A lone tyrosine stands out among the leucines and isoleucines on the β-strands that form much of this binding site, with acidic residues close by and a helix at one edge. The target is a gammaproteobacterial tRNA pseudouridine32 synthase / 23S rRNA pseudouridine746 synthase, and the binder is a 70-residue helical minibinder. All structures and binding effects described here are predicted by computation, and none has been measured.

Target sequence: MPLDPDFIYDPPQSDLEILYEDTDLIAINKPAGLLSVMGRLPEHQDSAYWRILQKIPQAKVLHRLDMATSGILIFAKHREAEVAMSR

Starting binder sequence: QLDKKLLVKVVKRFNKIAARVIRRRRGRGLLTEEEIEEILEEIRKLFEENFGEDGERFFQIFKRIFLSAL

Computed backbone of the complex, before any changes:
Amino acid sequence: MPLDPDFIYDPPQSDLEILYEDTDLIAINKPAGLLSVMGRLPEHQDSAYWRILQKIPQAKVLHRLDMATSGILIFAKHREAEVAMSR
Amino acid sequence: QLDKKLLVKVVKRFNKIAARVIRRRRGRGLLTEEEIEEILEEIRKLFEENFGEDGERFFQIFKRIFLSAL
């Protein structure tokens, strides 16, 4: 769902809690109020995926959660893992 | 060892369970202790049935996540 341009985006600034990590996957505790992936507007760049990319530049999105939803979000750490997880 | 595709699928299911519970809570007020225990048992079974010994470790992590989101 695209964000309403009048909405003020103010995500939690605490570091993402890493719940599980191996050579292929990283799972984090996404807080409510943080986007899963970057939005279109510059002020919507800060997202779980954007923060992960700062540590793992080859990370890929496997699934998303709504901004308001807290939960567990898993990223692939590289393309081969993404492909394997998609089959 | 760990079935990573299964882990991704199970996590997606956990997120759906948690989201449904949180929506019901907003609409009906606080969950009773009995309702919480029923949901935790569902989450426990999800992880233990899919991951054997690793399931308890995952359950404890995800139980904490679920309770903190209530």

The binder meets the target mainly through its helices 1 and 3. Each step makes one or more substitutions in the incumbent, the best design so far, and is judged against it.

## Step 1: K5F, K12L, I61S

The binder with K5F, K12L and I61S ranks far worse than the starting design. In helix 1, K5 lies against target M85 and R87 and hydrogen-bonds to the R87 backbone, while K12 rests on target H63. In helix 3, I61 covers target L19. The variant cannot be placed reliably, so neither the lost lysines nor the small polar serine can be singled out.

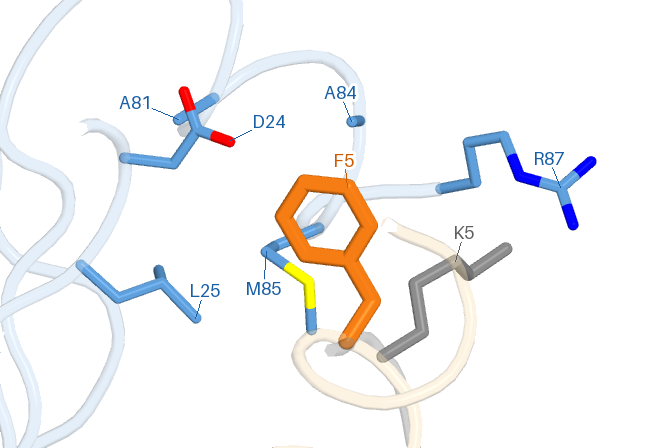
K5F near target A84, M85 and R87, with the old side chain in gray, the new one in orange and target residues in blue. The close-ups each come from a single predicted structure, whose polar contacts are dashed; the text goes by what most predictions agree on, which may be fewer bonds.

## Step 2: F58G

F58G is strongly disfavored by the calculation. The F58 ring in helix 3 packs against target Y20, whereas glycine makes no lasting contact. The likely cost is an uncovered tyrosine, perhaps compounded by glycine's tendency to loosen a helix.

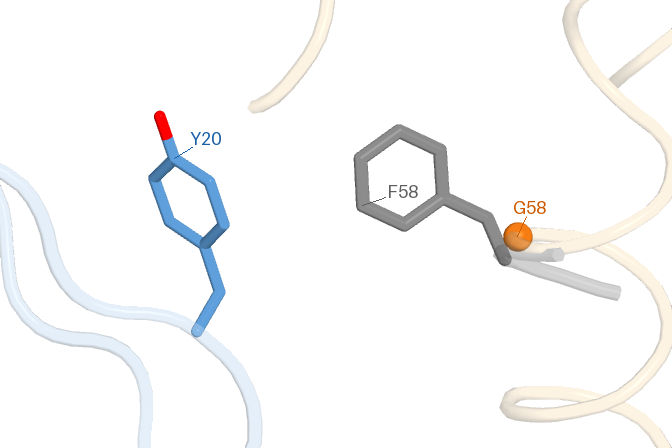
F58G beside target Y20.

## Step 3: K4E

With K4E, the design ranks worse. K4, early in helix 1, forms salt bridges with target D22 and D24 and lays its aliphatic stem on target L25 and M85. Glutamate keeps much of the packing but brings a negative charge up to both aspartates, probably turning attraction into repulsion.

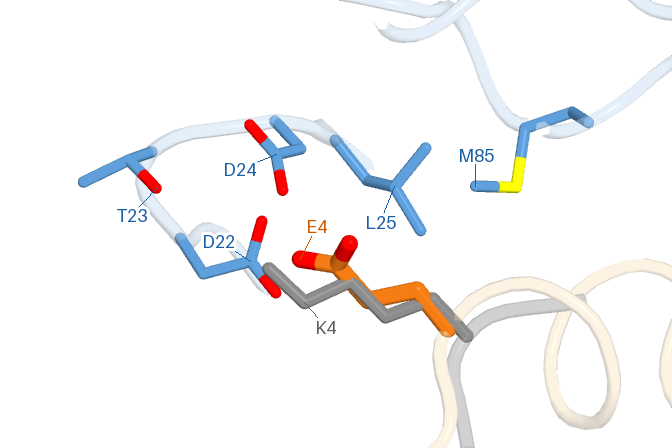
K4E among target D22, D24, L25 and M85.

## Step 4: F14L, F62L

Together, F14L and F62L rank far worse. The two rings converge on target I72 from helices 1 and 3, and with leucines in their place no dependable pose emerges. Shrinking both may leave that hydrophobic patch underfilled, though their separate effects are unknown.

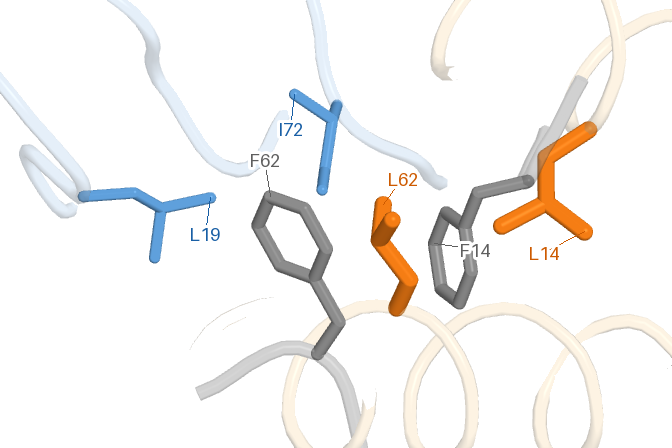
F14L and F62L near target L19 and I72.

## Step 5: K12S, A69L

The calculation strongly disfavors K12S with A69L. Serine loses the contact that the longer K12 makes with target H63, while binder position 69 in helix 3 only grazes target S70 as either alanine or leucine. The lost histidine contact is a plausible cause, but the added bulk may also matter.

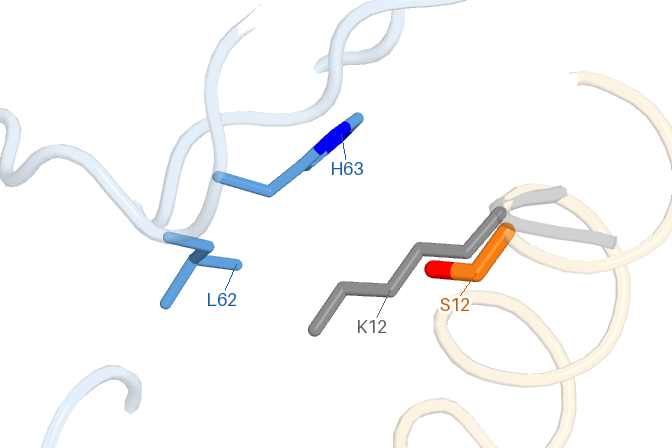
K12S near target L62 and H63.

## Step 6: L7F

L7F ranks better and yields a new incumbent. In helix 1, leucine contacts only target Y20, while phenylalanine spans Y20 and I74. The larger ring appears to fill more of the hydrophobic strand surface. Binder N15 also trades its packing on target L65 for G71 and I72.

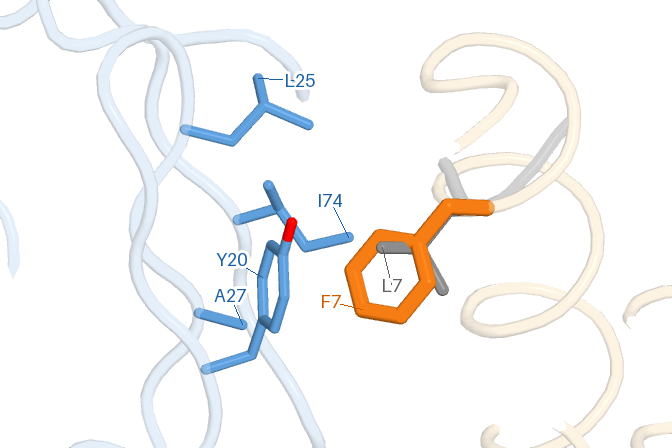
L7F with target Y20, L25, A27 and I74.

## Step 7: K4I, I61V

The pair K4I and I61V ranks about level with the incumbent, which is retained. I4 gives up the salt bridges to target D22 and D24 and packs against L25, A81 and M85, while V61 still touches target L19. Binder F7 and V8 gain contacts with target L25 and M85, respectively. New nonpolar packing may offset the lost charge pairs and the smaller residue at 61.

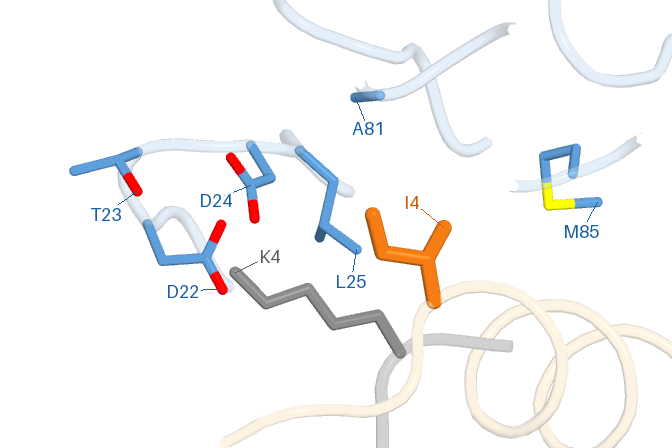
K4I near target D22, D24, L25, A81 and M85.

## Step 8: K5P, I65A, S68K

The combination of K5P, I65A and S68K is favored by the calculation, and all three are carried forward. P5 keeps the contact with target M85 but loses the hydrogen bond to R87; proline is often tolerated this near the start of a helix. In helix 3, A65 only brushes target L19 and N29, which isoleucine packed against, and K68 forms a salt bridge with target E17 where serine made no stable contact. Binder V8 also reaches target M85, and binder F62 reaches target L19. The new charge pair may help, but no substitution is tested alone.

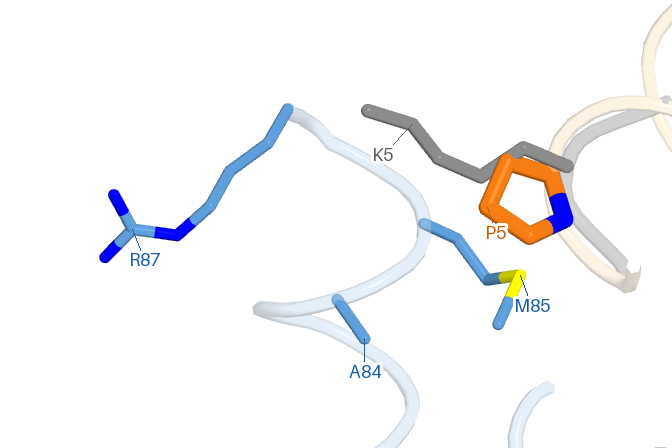
K5P beside target A84, M85 and R87.

## Step 9: K4Y, N15G, K68N

Introducing K4Y, N15G and K68N makes the design rank far worse. They remove the side chains behind three polar links: K4 to target D22 and D24, N15 in helix 1 to the target I72 backbone, and K68 to target E17. No credible pose is found, and the loss cannot be apportioned.

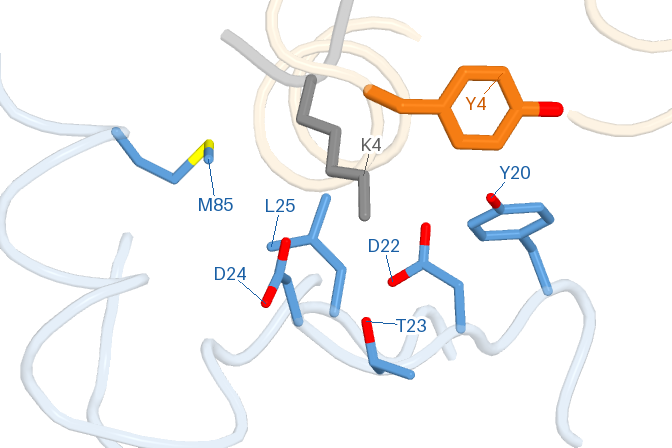
K4Y, laid onto the earlier design's pose, near target D22, D24, L25 and M85.

## Step 10: K4I, F62V

K4I with F62V ranks better, and this variant becomes the incumbent. Isoleucine again forfeits the salt bridges, but packs against target D24, L25, A81, A84 and M85, where strand and helix meet. V62 keeps target I72 and releases L19. The branched hydrophobe seems to suit this nonpolar corner, yet K4I brought no net gain in step 7, so the improvement may depend on F62V or on the changed background.

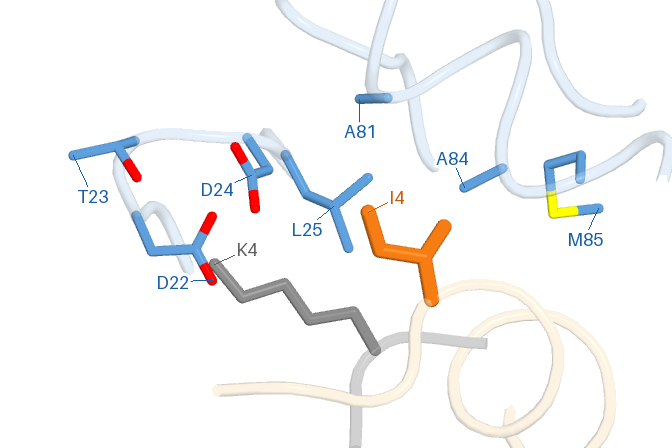
K4I among target D24, L25, A81, A84 and M85.

## Step 11: R13L, L46A, V62L

R13L, L46A and V62L are jointly disfavored by a wide margin. Binder L62 contacts target I72 as valine does, and positions 13 (helix 1) and 46 (helix 2) stay off the target before and after. The contacts do not explain the drop; L46A may weaken the binder's own packing, or leucine may fit poorly at 62.

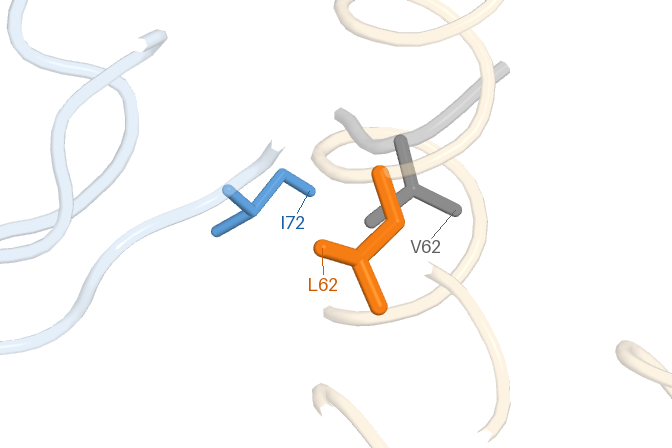
V62L beside target I72.

## Step 12: K12T, F66W

The variant carrying K12T and F66W ranks worse. Threonine only skims target H63, which binder V8 now contacts, and binder R57 loses a contact with target Y20. Position 66 in helix 3 does not engage the target with either ring. The shorter reach at 12 could contribute, but is not separated from the tryptophan.

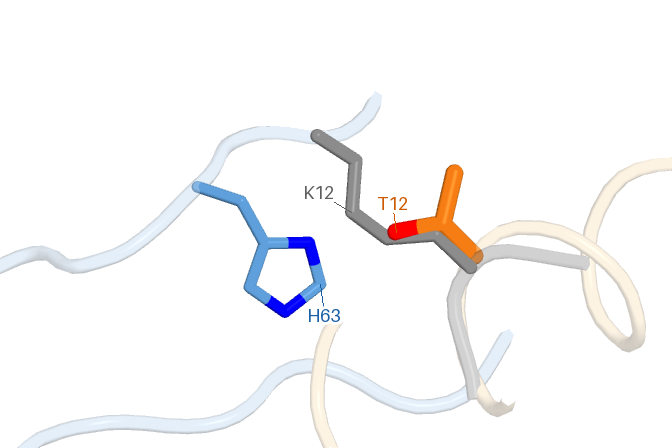
K12T beside target H63.

## Step 13: R64E, F66W

Pairing R64E with F66W is disfavored. Binder R64 paired with target E17 in the starting design but no longer does so in the incumbent, so the charge reversal breaks no standing salt bridge. Neither new side chain holds a target contact, although binder R57 again leaves target Y20.

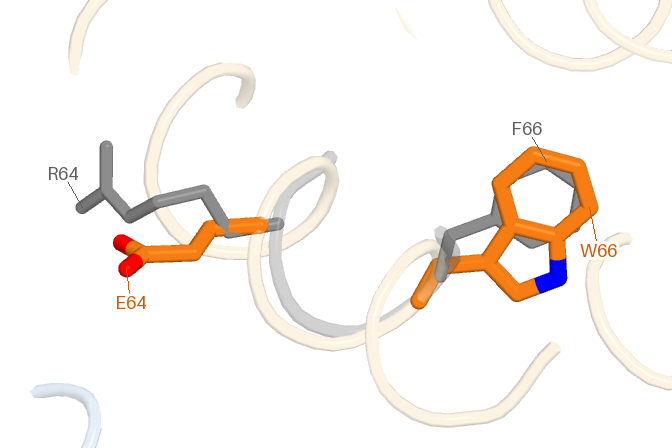
R64E and F66W, with no target residue near enough to draw.

## Step 14: Q1S, F66W

Q1S with F66W ranks below the incumbent. Neither the binder's N-terminal residue nor position 66 has a persistent target contact before or after. Binder A65 settles against target L19, as in steps 11 to 13, which does not account for the decline.

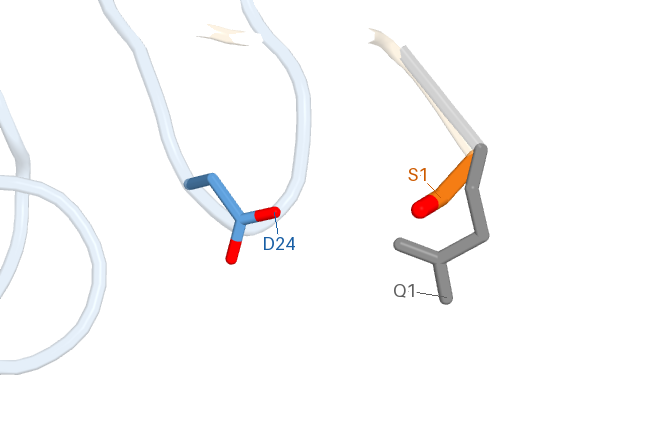
Q1S near target D24.

## Step 15: K45R, F66W

The calculation disfavors K45R combined with F66W. K45R conserves a positive charge in helix 2, away from the interface, and W66 again stays off the target. Suspicion falls on the tryptophan shared by these recent variants.

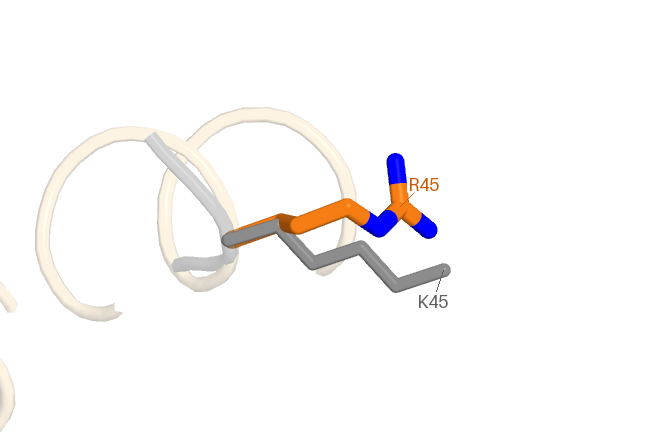
K45R, with no target residue within drawing range.

## Step 16: V10A, R64E, F66W

A design with V10A, R64E and F66W ranks worse. None of these positions, including 10 in helix 1, engages the target, yet the interface shifts. Binder F7 and R57 lose target Y20 as binder I61 gains it, and binder V8 moves from target I74 to H63. Altered packing within the binder may be passed on to its binding face.

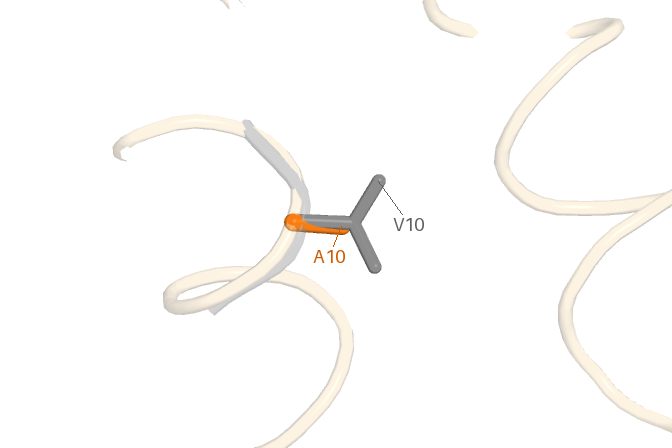
V10A, which has no target residue close enough to show.

## Step 17: K45R

K45R alone leaves the ranking essentially unchanged and is not adopted. Neither lysine nor arginine engages the target from helix 2. This points to F66W as the source of the decline in step 15.

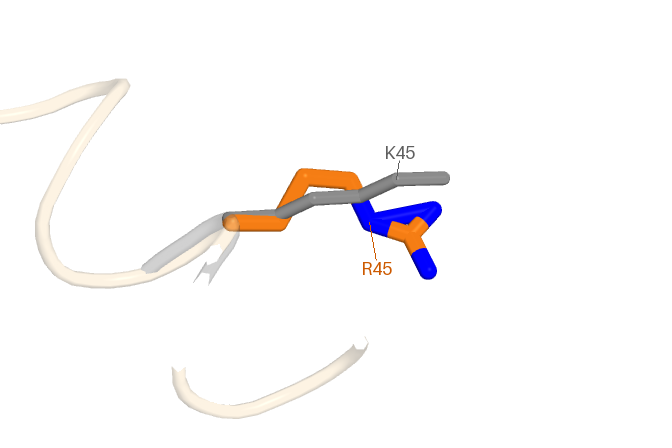
K45R, with no target residue close enough to appear.

## Step 18: L2R, N15F, I22L

With L2R, N15F and I22L, the design ranks far worse. In the incumbent, L2 in the N-terminal loop rests on target Y20, N15 packs against target G71 and hydrogen-bonds to the I72 backbone, and binder I22 in helix 1 just brushes target S70. The variant has no trustworthy pose. Phenylalanine cannot supply that hydrogen bond and may crowd the strand, while arginine puts a charge where a hydrophobe lay; either could contribute.

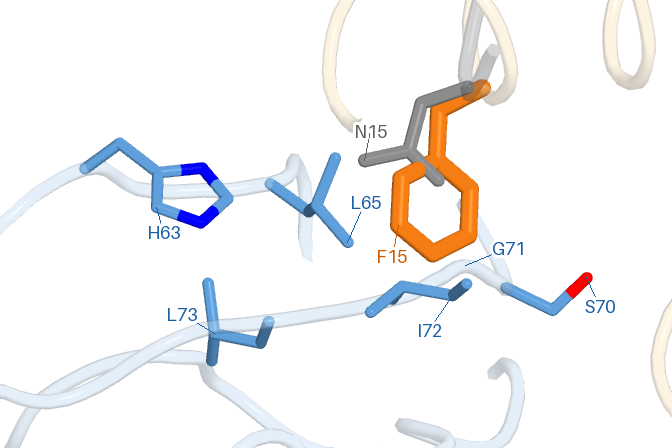
N15F, laid onto the earlier design's pose, near target L65, S70, G71 and I72.

## Step 19: F66W

On its own, F66W is disfavored by the calculation. Neither ring makes a lasting target contact, and the only change is that binder A65 packs against target L19. The larger indole may disturb how helix 3 sits within the binder. This substitution could by itself explain the declines in steps 12 to 16, so their other substitutions cannot be judged harmful.

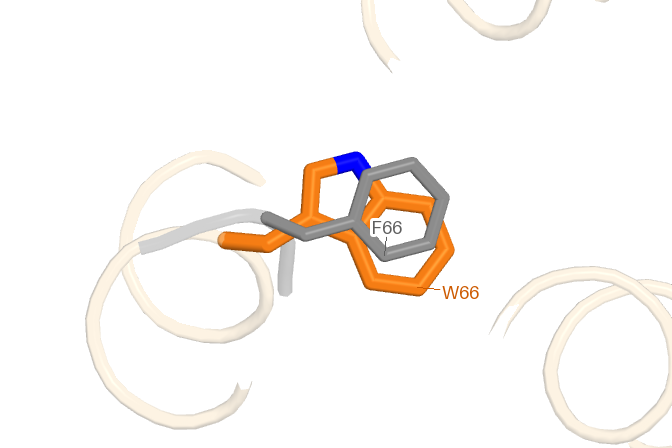
F66W, with no target residue near enough to be shown.

## The final design and the target's preferences

The best design is that of step 10, which carries K4I, K5P, L7F, F62V, I65A and S68K. It ranks far better than the start, and its interface is predicted with confidence.

Final binder sequence: QLDIPLFVKVVKRFNKIAARVIRRRRGRGLLTEEEIEEILEEIRKLFEENFGEDGERFFQIVKRAFLKAL

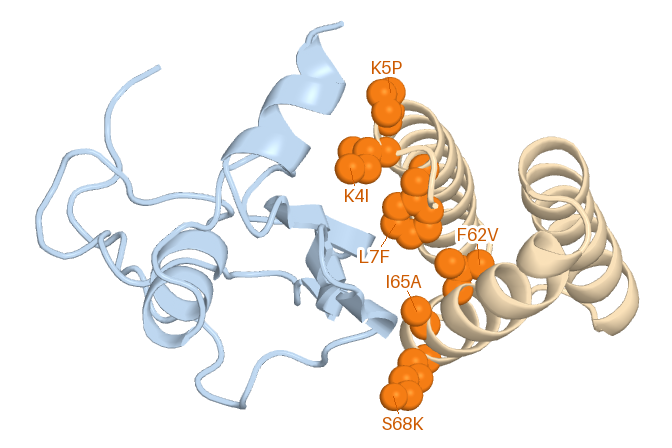
The final complex, with the target in pale blue, the binder in pale orange and side chains that differ from the start as orange spheres.

The predictions favor continuous hydrophobic cover of the target's strands. The clearest evidence is for aromatic rings at binder positions 7 and 58, both against target Y20, with F7 extending to L25 and I74. Binder V8, V11, F14 and V62 cover target I72 and I74, and binder I61 covers target L19. At the target's helix, the favored design places isoleucine at binder position 4 and proline at 5 against A84 and M85, without needing salt bridges to D22 and D24.

Around this core, it keeps binder N15 hydrogen-bonded to the target I72 backbone, the long K12 against target H63 and the positive K68 opposite target E17. These preferences are less certain, because those positions change only alongside others.

The calculation argues against a negative charge at binder position 4, glycine at 58 and tryptophan at 66, even though the last lies off the interface. Leucine at binder position 62 also warrants caution, since both variants containing it rank far worse, though each carries other substitutions.